# Reshaping a nanobody against a phage homing endonuclease

A tryptophan on a strand near the N-terminus marked the site on this target, a homing endonuclease from Caudoviricetes. Around it lay loops, helices and further strands, approached by a 119-residue nanobody.

Target sequence: MQYFPVWITEKHLVYPDGRVWSEARQIFLKPVISKSSGYWFIGNHVTKLVGGSGTVHRILCHCFKGGIPPGMVVDHKDGDKTNNALENLEVITHAENTKRAYEKGLAKGRPGETNSMAKLTADQAHQAFEMMVNGSDNETIASTFNIHPRYVSLMRHGKRWKAVYDKFTSIPRSNKPDGFKEKFLKYLEMKDTHTNREIAKTVNVDPSTISRWRSGETRQG

Starting nanobody: QVQLVESGGGLVQAGGSLRLSCTASGRTSGIYGMAWFRQAPGKEREFLATVNWSSGSTYYMDSVKGRFTISRDKGKNTVYLQMDSLKPEDTAVYYCTAYILTSSINYYWGQGTQVTVSS

Co-folded model of the target and the binder:
Amino acid sequence: MQYFPVWITEKHLVYPDGRVWSEARQIFLKPVISKSSGYWFIGNHVTKLVGGSGTVHRILCHCFKGGIPPGMVVDHKDGDKTNNALENLEVITHAENTKRAYEKGLAKGRPGETNSMAKLTADQAHQAFEMMVNGSDNETIASTFNIHPRYVSLMRHGKRWKAVYDKFTSIPRSNKPDGFKEKFLKYLEMKDTHTNREIAKTVNVDPSTISRWRSGETRQG
Amino acid sequence: QVQLVESGGGLVQAGGSLRLSCTASGRTSGIYGMAWFRQAPGKEREFLATVNWSSGSTYYMDSVKGRFTISRDKGKNTVYLQMDSLKPEDTAVYYCTAYILTSSINYYWGQGTQVTVSS
């Protein structure tokens, strides 16, 4: 299927090459490289309907790569943040992104043995708080960023990365993830058409959990 | 959710004109734009033109600019492709598409209508 220019708002036509035409201004918008992130940025007004930052790679993924679900990021496959060719972009999980950075030689060995000594970047801290809001547990977050689960607990209580913490309206204090709700909603979608084994594989739980849900012994809402 | 039906195809002599229509039905209130494509035998599907549903603003590929005109009628939920100065190489199946924006762009396709340009 050939990519073609599409309207992302009533005023903006997005080209597969990353250009954005403004119908209101009758010009192509001029992107700039963000000093803080190194990404091409064009404007949050272009992403107002799909949400998130107005970076060129996010605009392109919303238009041509199936969107960017919460908790996922855009990877530049060649590592060049300025190369927004569609073939170079992939929407992946934070965990896979971390794994790929590791494989590209950004750190020797697994830093998990020294997680308590590892330093986060501001972008990584922001991503960790997003995972907390989306219900990830401390162990998952800790493994994603190669930090100690205790450090994640300190972040949840506003004792680390306070400036980033304050940008969020609500950070769950519990170590227990809210992933049950998402998994249960997916189960409800599948329960009448799929086996316990199929559902368990899809939502990543033991099949006995699915049996329990079918019997109505679920204790969380 | 959205169904698209093309019409207006047929046989026409070189130099002639033809007007294609594509009518959308179902949940059309979320349409952000519509577009025309074509596919000649043995060729990849080729994008031709798109129209913004709200404003009526258009974009054309260079290969058809000046010969083809895309337009829409919101009241009839219909997009048009006016094709002038037709050439035998314009012979193809012509498809319309509509796209709706949610967290990403979702596409709906028509079944296509045949255009044959004889020399």

All structures and binding effects were evaluated by computer modelling, and none was measured. Numbering is sequential along each chain rather than by an antibody scheme.

In the starting model, the nanobody's first recognition loop, CDR1, lay against target F4, I8, T9 and L49. CDR2 covered target W7, L13 and Y15, CDR3 reached from target F4, V6 and W7 to the nearby helices, and the framework also met target F4. Each variant was made from, and compared with, the best design so far, called the baseline.

## Variant 1: G33D/Y99P

With G33D/Y99P in place, the nanobody was predicted to bind far worse. In CDR3, Y99 had rested against target F4, V6 and W7 and hydrogen-bonded to the W7 backbone, while G33 in CDR1 had no stable partner. The variant could not be placed reliably. Proline cannot make that side-chain bond, and aspartate adds bulk and charge, but their effects could not be separated.

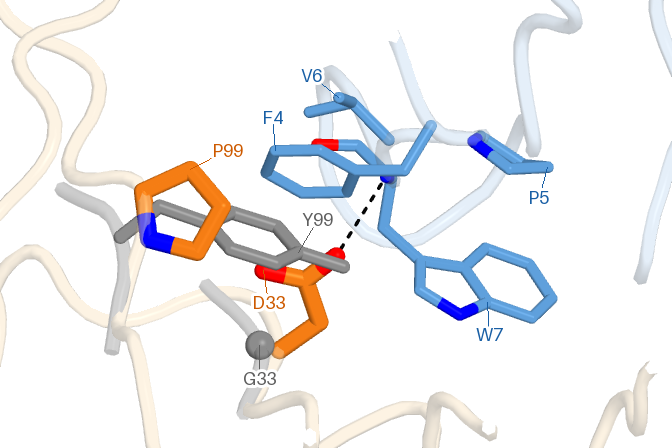
G33D/Y99P is shown near target F4, P5, V6 and W7, with old side chains gray, new ones orange and target residues blue. Each close-up shows one of several predicted models, with close polar atoms joined by dashes; the text goes by what most predictions agree on, which may be fewer bonds.

## Variant 2: Y99F

Incorporating Y99F reduced predicted affinity and left the pose uncertain. Phenylalanine keeps the ring and lacks only the hydroxyl, suggesting that the hydrogen bond to the target's W7 backbone mattered in a way that aromatic packing could not replace.

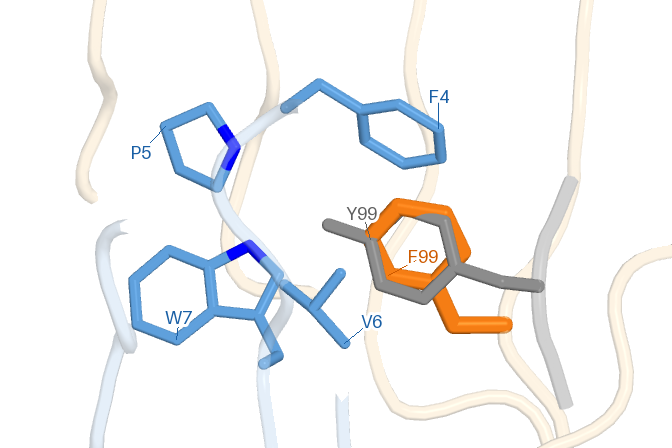
Y99F is shown beside target F4, P5, V6 and W7.

## Variant 3: L101M

The binding prediction for L101M was essentially no change, so leucine stayed. This CDR3 residue had touched target L49 and V50, whereas methionine reached I8 and V50. One hydrophobic contact was apparently traded for another of similar worth.

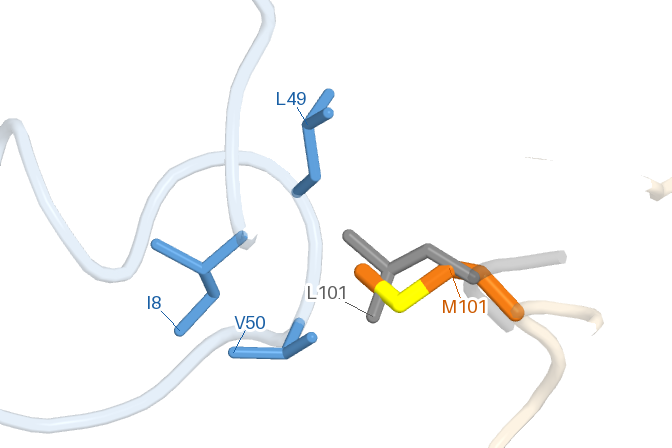
L101M appears with target I8, L49 and V50.

## Variant 4: Y59G

The Y59G variant looked like a worse binder than the baseline in the model. In CDR2, Y59 had covered the target's strand residues L13 and Y15. No dependable pose emerged with glycine, which probably left that patch bare and may also have loosened the nanobody's backbone.

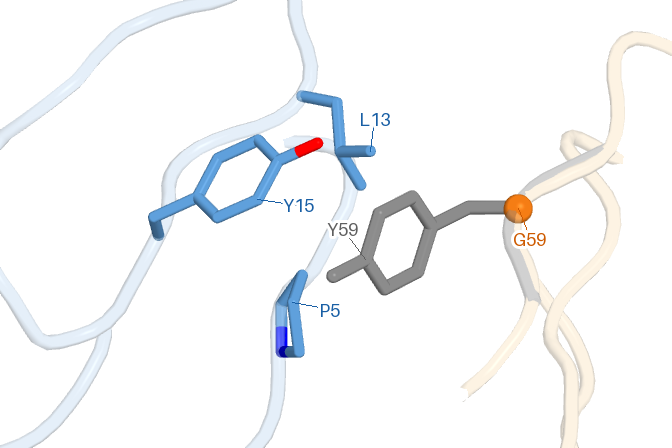
Y59G is laid onto the earlier design's pose, beside target P5, L13 and Y15.

## Variant 5: S54K

Computed affinity was roughly maintained following S54K, which was not kept. The CDR2 serine had only grazed target E10, and lysine found no lasting partner. Placing a positive charge near a glutamate did not by itself create a salt bridge.

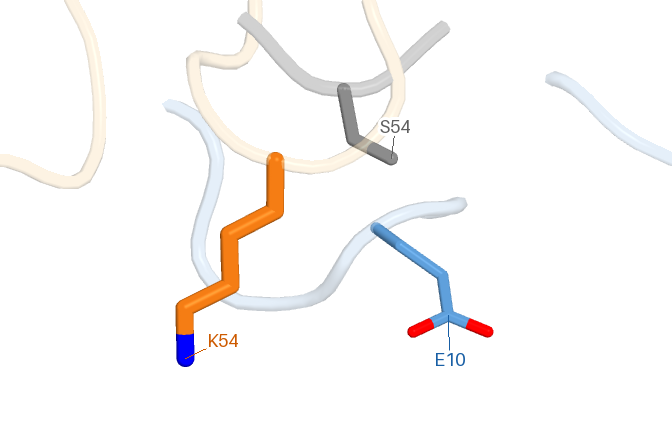
S54K is shown near target E10.

## Variant 6: Y99E/S104T

With Y99E/S104T in place, the nanobody was predicted to bind better, and this became the baseline. E99 gave up target F4 but retained contact with V6 and W7 and a hydrogen bond to the W7 backbone. Also in CDR3, S104 had rested on target G66, whereas T104 only brushed G66 and G67. Nanobody Y32 lost its packing against target I8, and nanobody L101 loosened from target L49 and V50.

A carboxylate can accept a hydrogen bond from a backbone amide, so position 99 seemed to need a well-placed oxygen more than a ring. Neither replacement was tested alone, however, so the gain belonged to the pair.

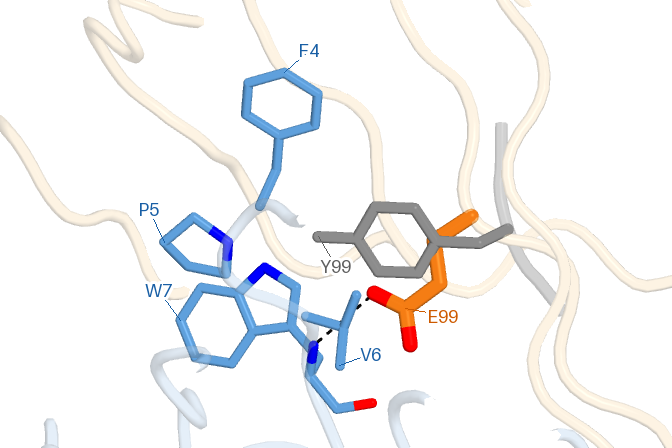
Y99E appears beside target F4, P5, V6 and W7.

## Variant 7: S55N

Introducing S55N lowered predicted affinity. The CDR2 serine had hydrogen-bonded to the backbone of target E10, while asparagine only skimmed E10 and E23. The pose shifted, gaining some contacts but breaking the bonds from nanobody N52 to target T9 and from nanobody Y59 to target Y15. The cost may have come from this wider rearrangement.

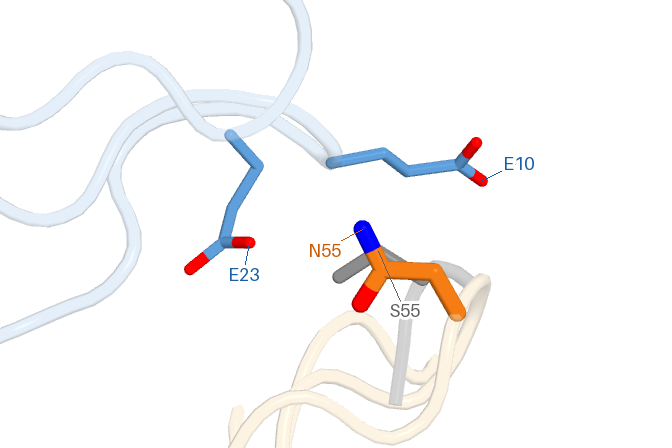
S55N is shown near target E10 and E23, with the old binder laid onto the new pose.

## Variant 8: T50S

The prediction for T50S was a loss of affinity. T50 in CDR2 had hydrogen-bonded to target W7 and nestled against W7 and L13. Serine kept the bond but lost the packing, suggesting that threonine's methyl group filled useful space.

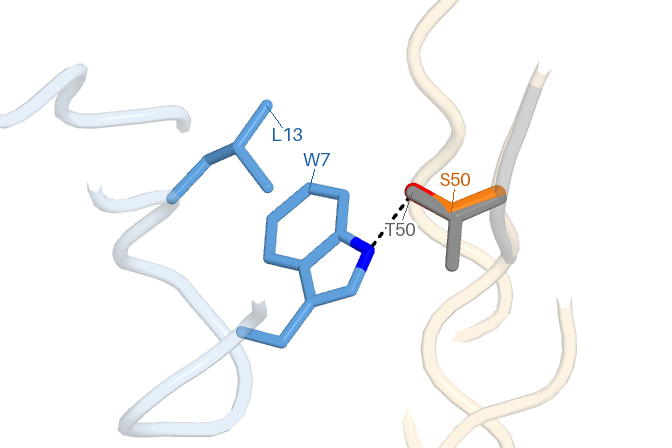
T50S is shown near target W7 and L13, with the old binder laid onto the new pose.

## Variant 9: V51D

In the model, V51D looked like a weaker binder than the baseline. Both residues at this CDR2 position made only marginal contact with target W7, and nanobody N52 even gained a bond to the target's E10 backbone. The contacts did not explain the loss; perhaps the charge disturbed the loop's own packing.

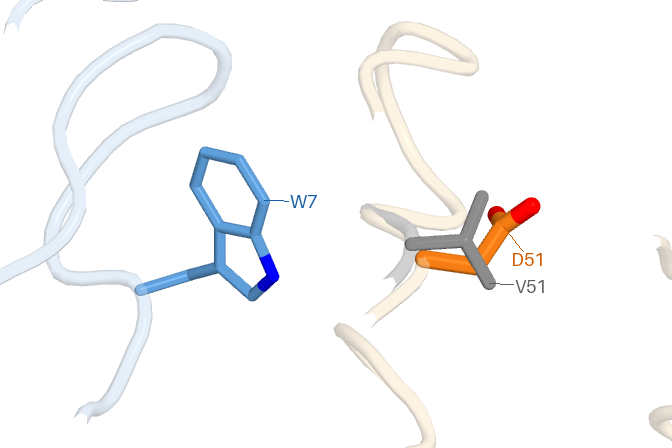
V51D appears beside target W7.

## Variant 10: N52I/Y59M

Computed affinity decreased sharply following N52I/Y59M, and no trustworthy pose remained. In CDR2, N52 had contacted target W7 and E10 and hydrogen-bonded to the T9 backbone. Nanobody Y59 had lain against target L13, Y15 and W21, also bonding to Y15. Both replacements removed polar groups, and this variant alone could not apportion the damage.

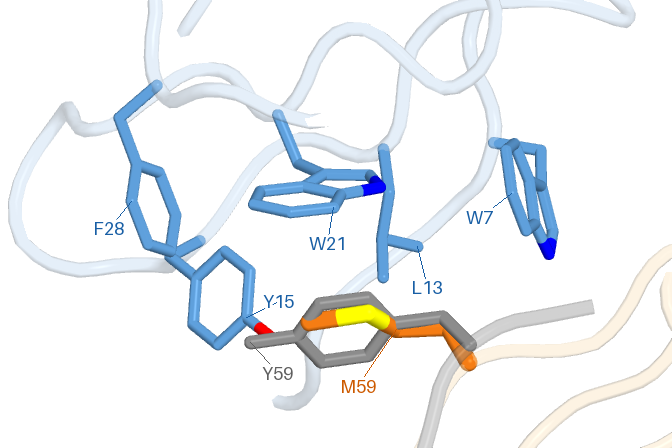
Y59M is shown with target W7, L13, Y15, W21 and F28.

## Variant 11: N52V/E99V

With N52V/E99V in place, the nanobody was expected to bind far worse, and its placement became uncertain. The original side chains had bonded to the target backbone at T9 and W7, respectively. Valine can do neither job, so the pair plausibly removed anchors along the same strand.

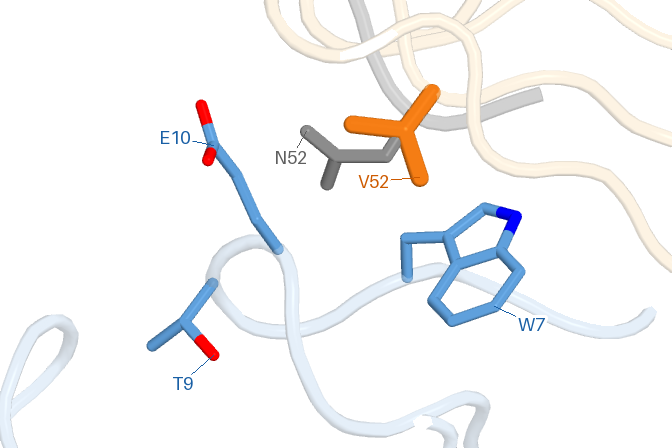
N52V appears with target W7, T9 and E10.

## Variant 12: N52F

Incorporating N52F greatly reduced predicted affinity, with no reliable pose. Here position 52 was changed alone. Phenylalanine might seem a natural partner for target W7, but it cannot bond to the T9 backbone and may have been too large. A need for asparagine's amide would fit all the hydrophobic replacements tried here.

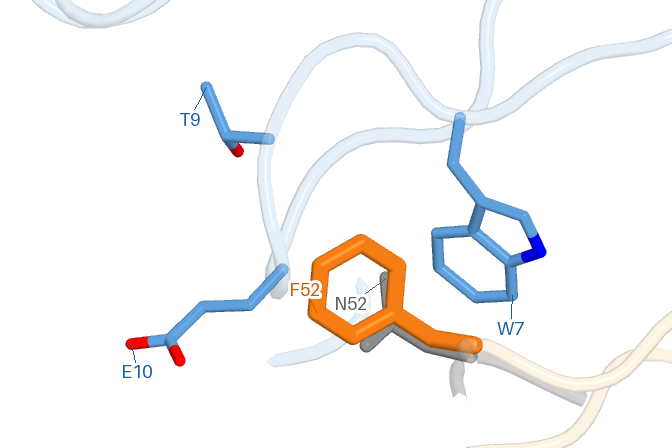
N52F is shown beside target W7, T9 and E10.

## Variant 13: I105N

The prediction for I105N was a large loss of affinity. In CDR3, I105 had sat against target V6 and C63, between a strand and a helix. The model could not settle the variant on the target, plausibly because burying an amide against nonpolar groups sheds water without repaying the lost hydrogen bonds.

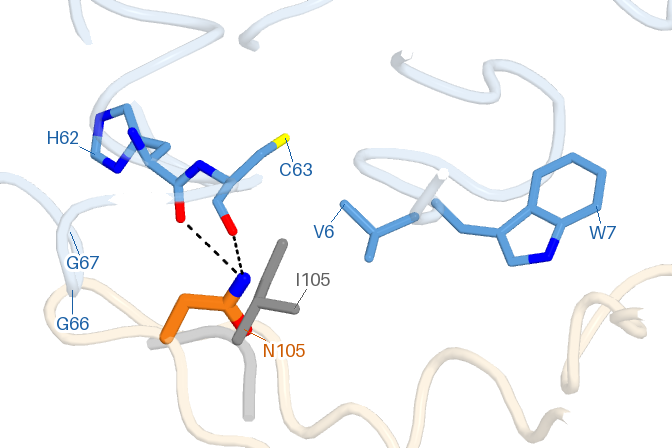
I105N appears among target V6, W7, H62, C63, G66 and G67.

## Variant 14: Y32D

The Y32D variant was modelled as a far worse binder than the baseline. Y32 in CDR1 had leaned on target W7, T9 and L49 and hydrogen-bonded to the E10 backbone. Aspartate gave no convincing pose. A short, charged side chain probably suited neither the nonpolar surface nor the nearby acidic E10 of the target.

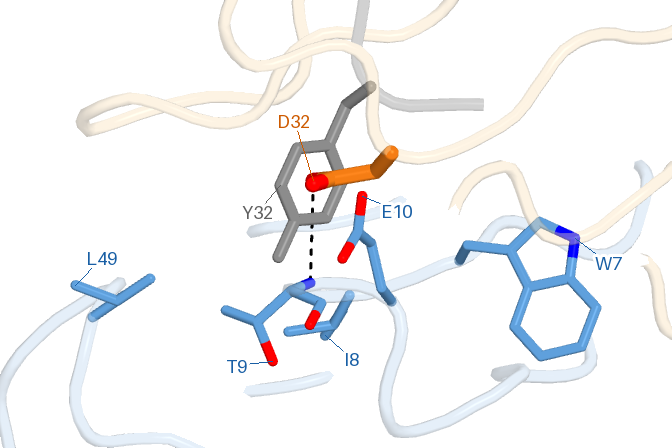
Y32D is shown with target W7, I8, T9, E10 and L49.

## Variant 15: E99W

Computed affinity fell steeply following E99W, and the binding geometry was unresolved. Glutamate had fitted against target V6 and W7 while bonding to the W7 backbone. Tryptophan is bulkier and has no side-chain oxygen, supporting the inference that this position needed a hydrogen-bond acceptor.

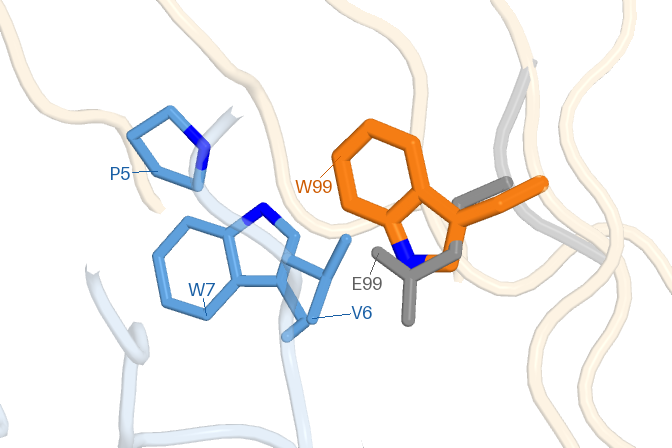
E99W is laid onto the earlier design's pose, beside target P5, V6 and W7.

## Variant 16: S55V/L101V

With S55V/L101V in place, the nanobody was predicted to bind about as well, and the baseline stood. V55 exchanged serine's bond to the target's E10 backbone for packing against E23. V101 settled against target L49, which leucine had only brushed. As the pose shifted, nanobody N52 switched its backbone partner from target T9 to E10, and framework F47 regained target F4. Gains and losses may have cancelled.

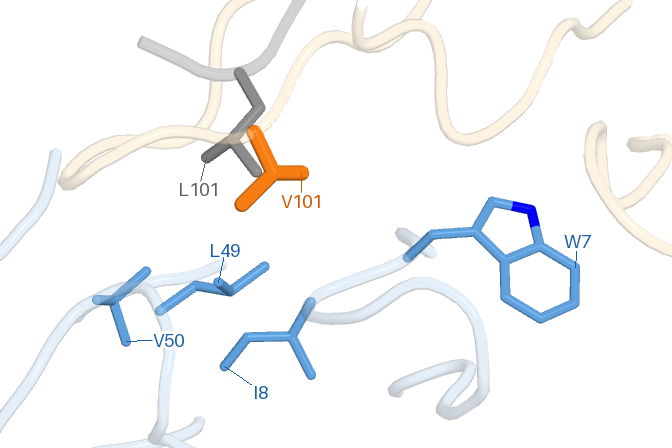
L101V appears with target W7, I8, L49 and V50.

## Variant 17: Y32L

Incorporating Y32L boosted predicted affinity, and it joined the baseline. Leucine lay against target W7 and I8, giving up tyrosine's contacts with T9, L49 and the E10 backbone. In the shifted pose, nanobody N52 gained a bond to that backbone and nanobody F47 met target F4, although nanobody T50, S55 and S57 each lost a contact. Set beside Y32D, this suggested that position 32 favored compact hydrophobic packing.

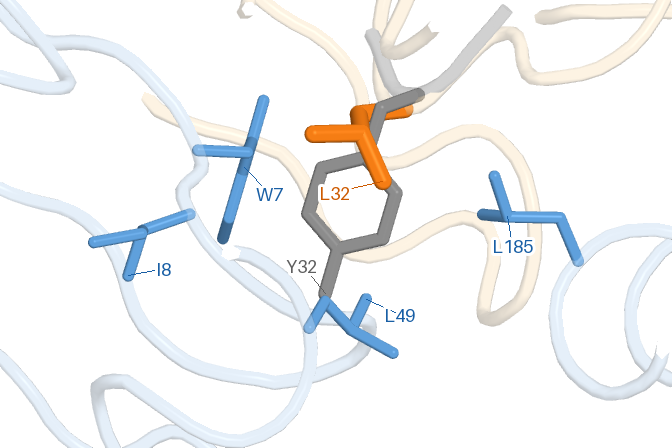
Y32L is shown near target W7, I8, L49 and L185, with the old binder laid onto the new pose.

## Variant 18: Y59M

The prediction for Y59M was a gain in affinity, and it was kept. Methionine retained target L13 and Y15 while releasing P5. Its flexible chain may have fitted that patch better than tyrosine while supplying cover that glycine could not. This pointed to N52I as the likelier problem in variant 10, although the baseline had since changed.

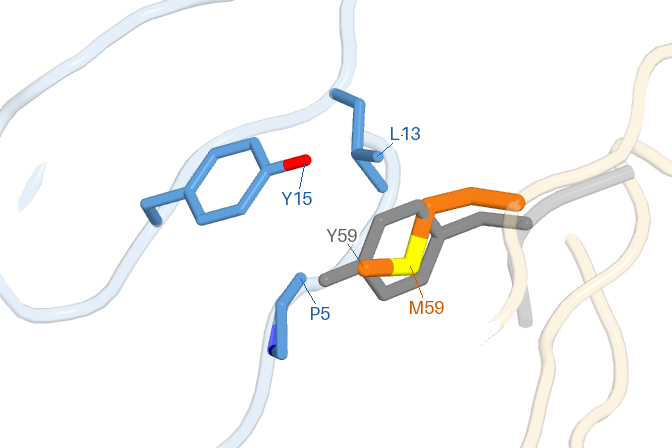
Y59M appears beside target P5, L13 and Y15.

## The final design: Y32L/Y59M/Y99E/S104T

The best design carried Y32L/Y59M/Y99E/S104T and was predicted to bind far better than the start, with a confidently modelled interface.

Final nanobody: QVQLVESGGGLVQAGGSLRLSCTASGRTSGILGMAWFRQAPGKEREFLATVNWSSGSTMYMDSVKGRFTISRDKGKNTVYLQMDSLKPEDTAVYYCTAEILTSTINYYWGQGTQVTVSS

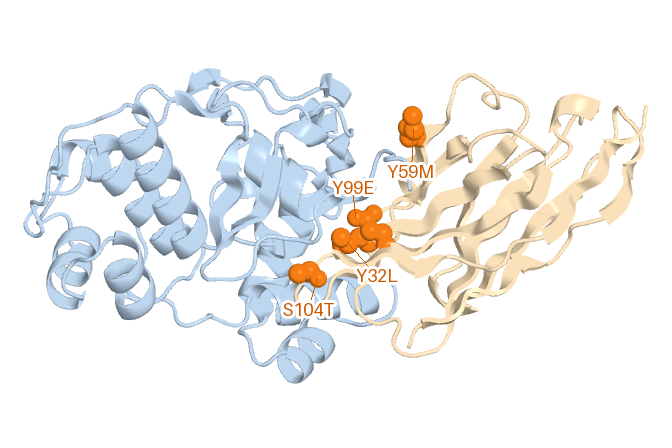
The whole final complex is shown with the target pale blue, the binder pale orange and side chains that differ from the start as orange spheres.

## What this target wants from a binder

The predictions favored a binder that surrounded target W7 and hydrogen-bonded to the backbone from W7 to E10. On the nanobody, that meant asparagine at 52, an oxygen-bearing side chain such as glutamate at 99, and threonine at 50 for both bonding and packing.

Around this centre, they favored hydrophobic side chains: leucine at 32 against target W7 and I8, methionine at 59 against target L13 and Y15, and isoleucine at 105, which ended against target V50. Framework F37, F47 and W109 enclosed target F4, and framework K74 formed a salt bridge with target D192, though none of these was varied. Nanobody positions 54 and 101 tolerated the replacements tried.

The predictions argued against hydrophobic replacements at nanobody positions 52 and 99, aspartate at 32 or 51, asparagine at 55 or 105, and trimming away the packing groups at 50 or 59.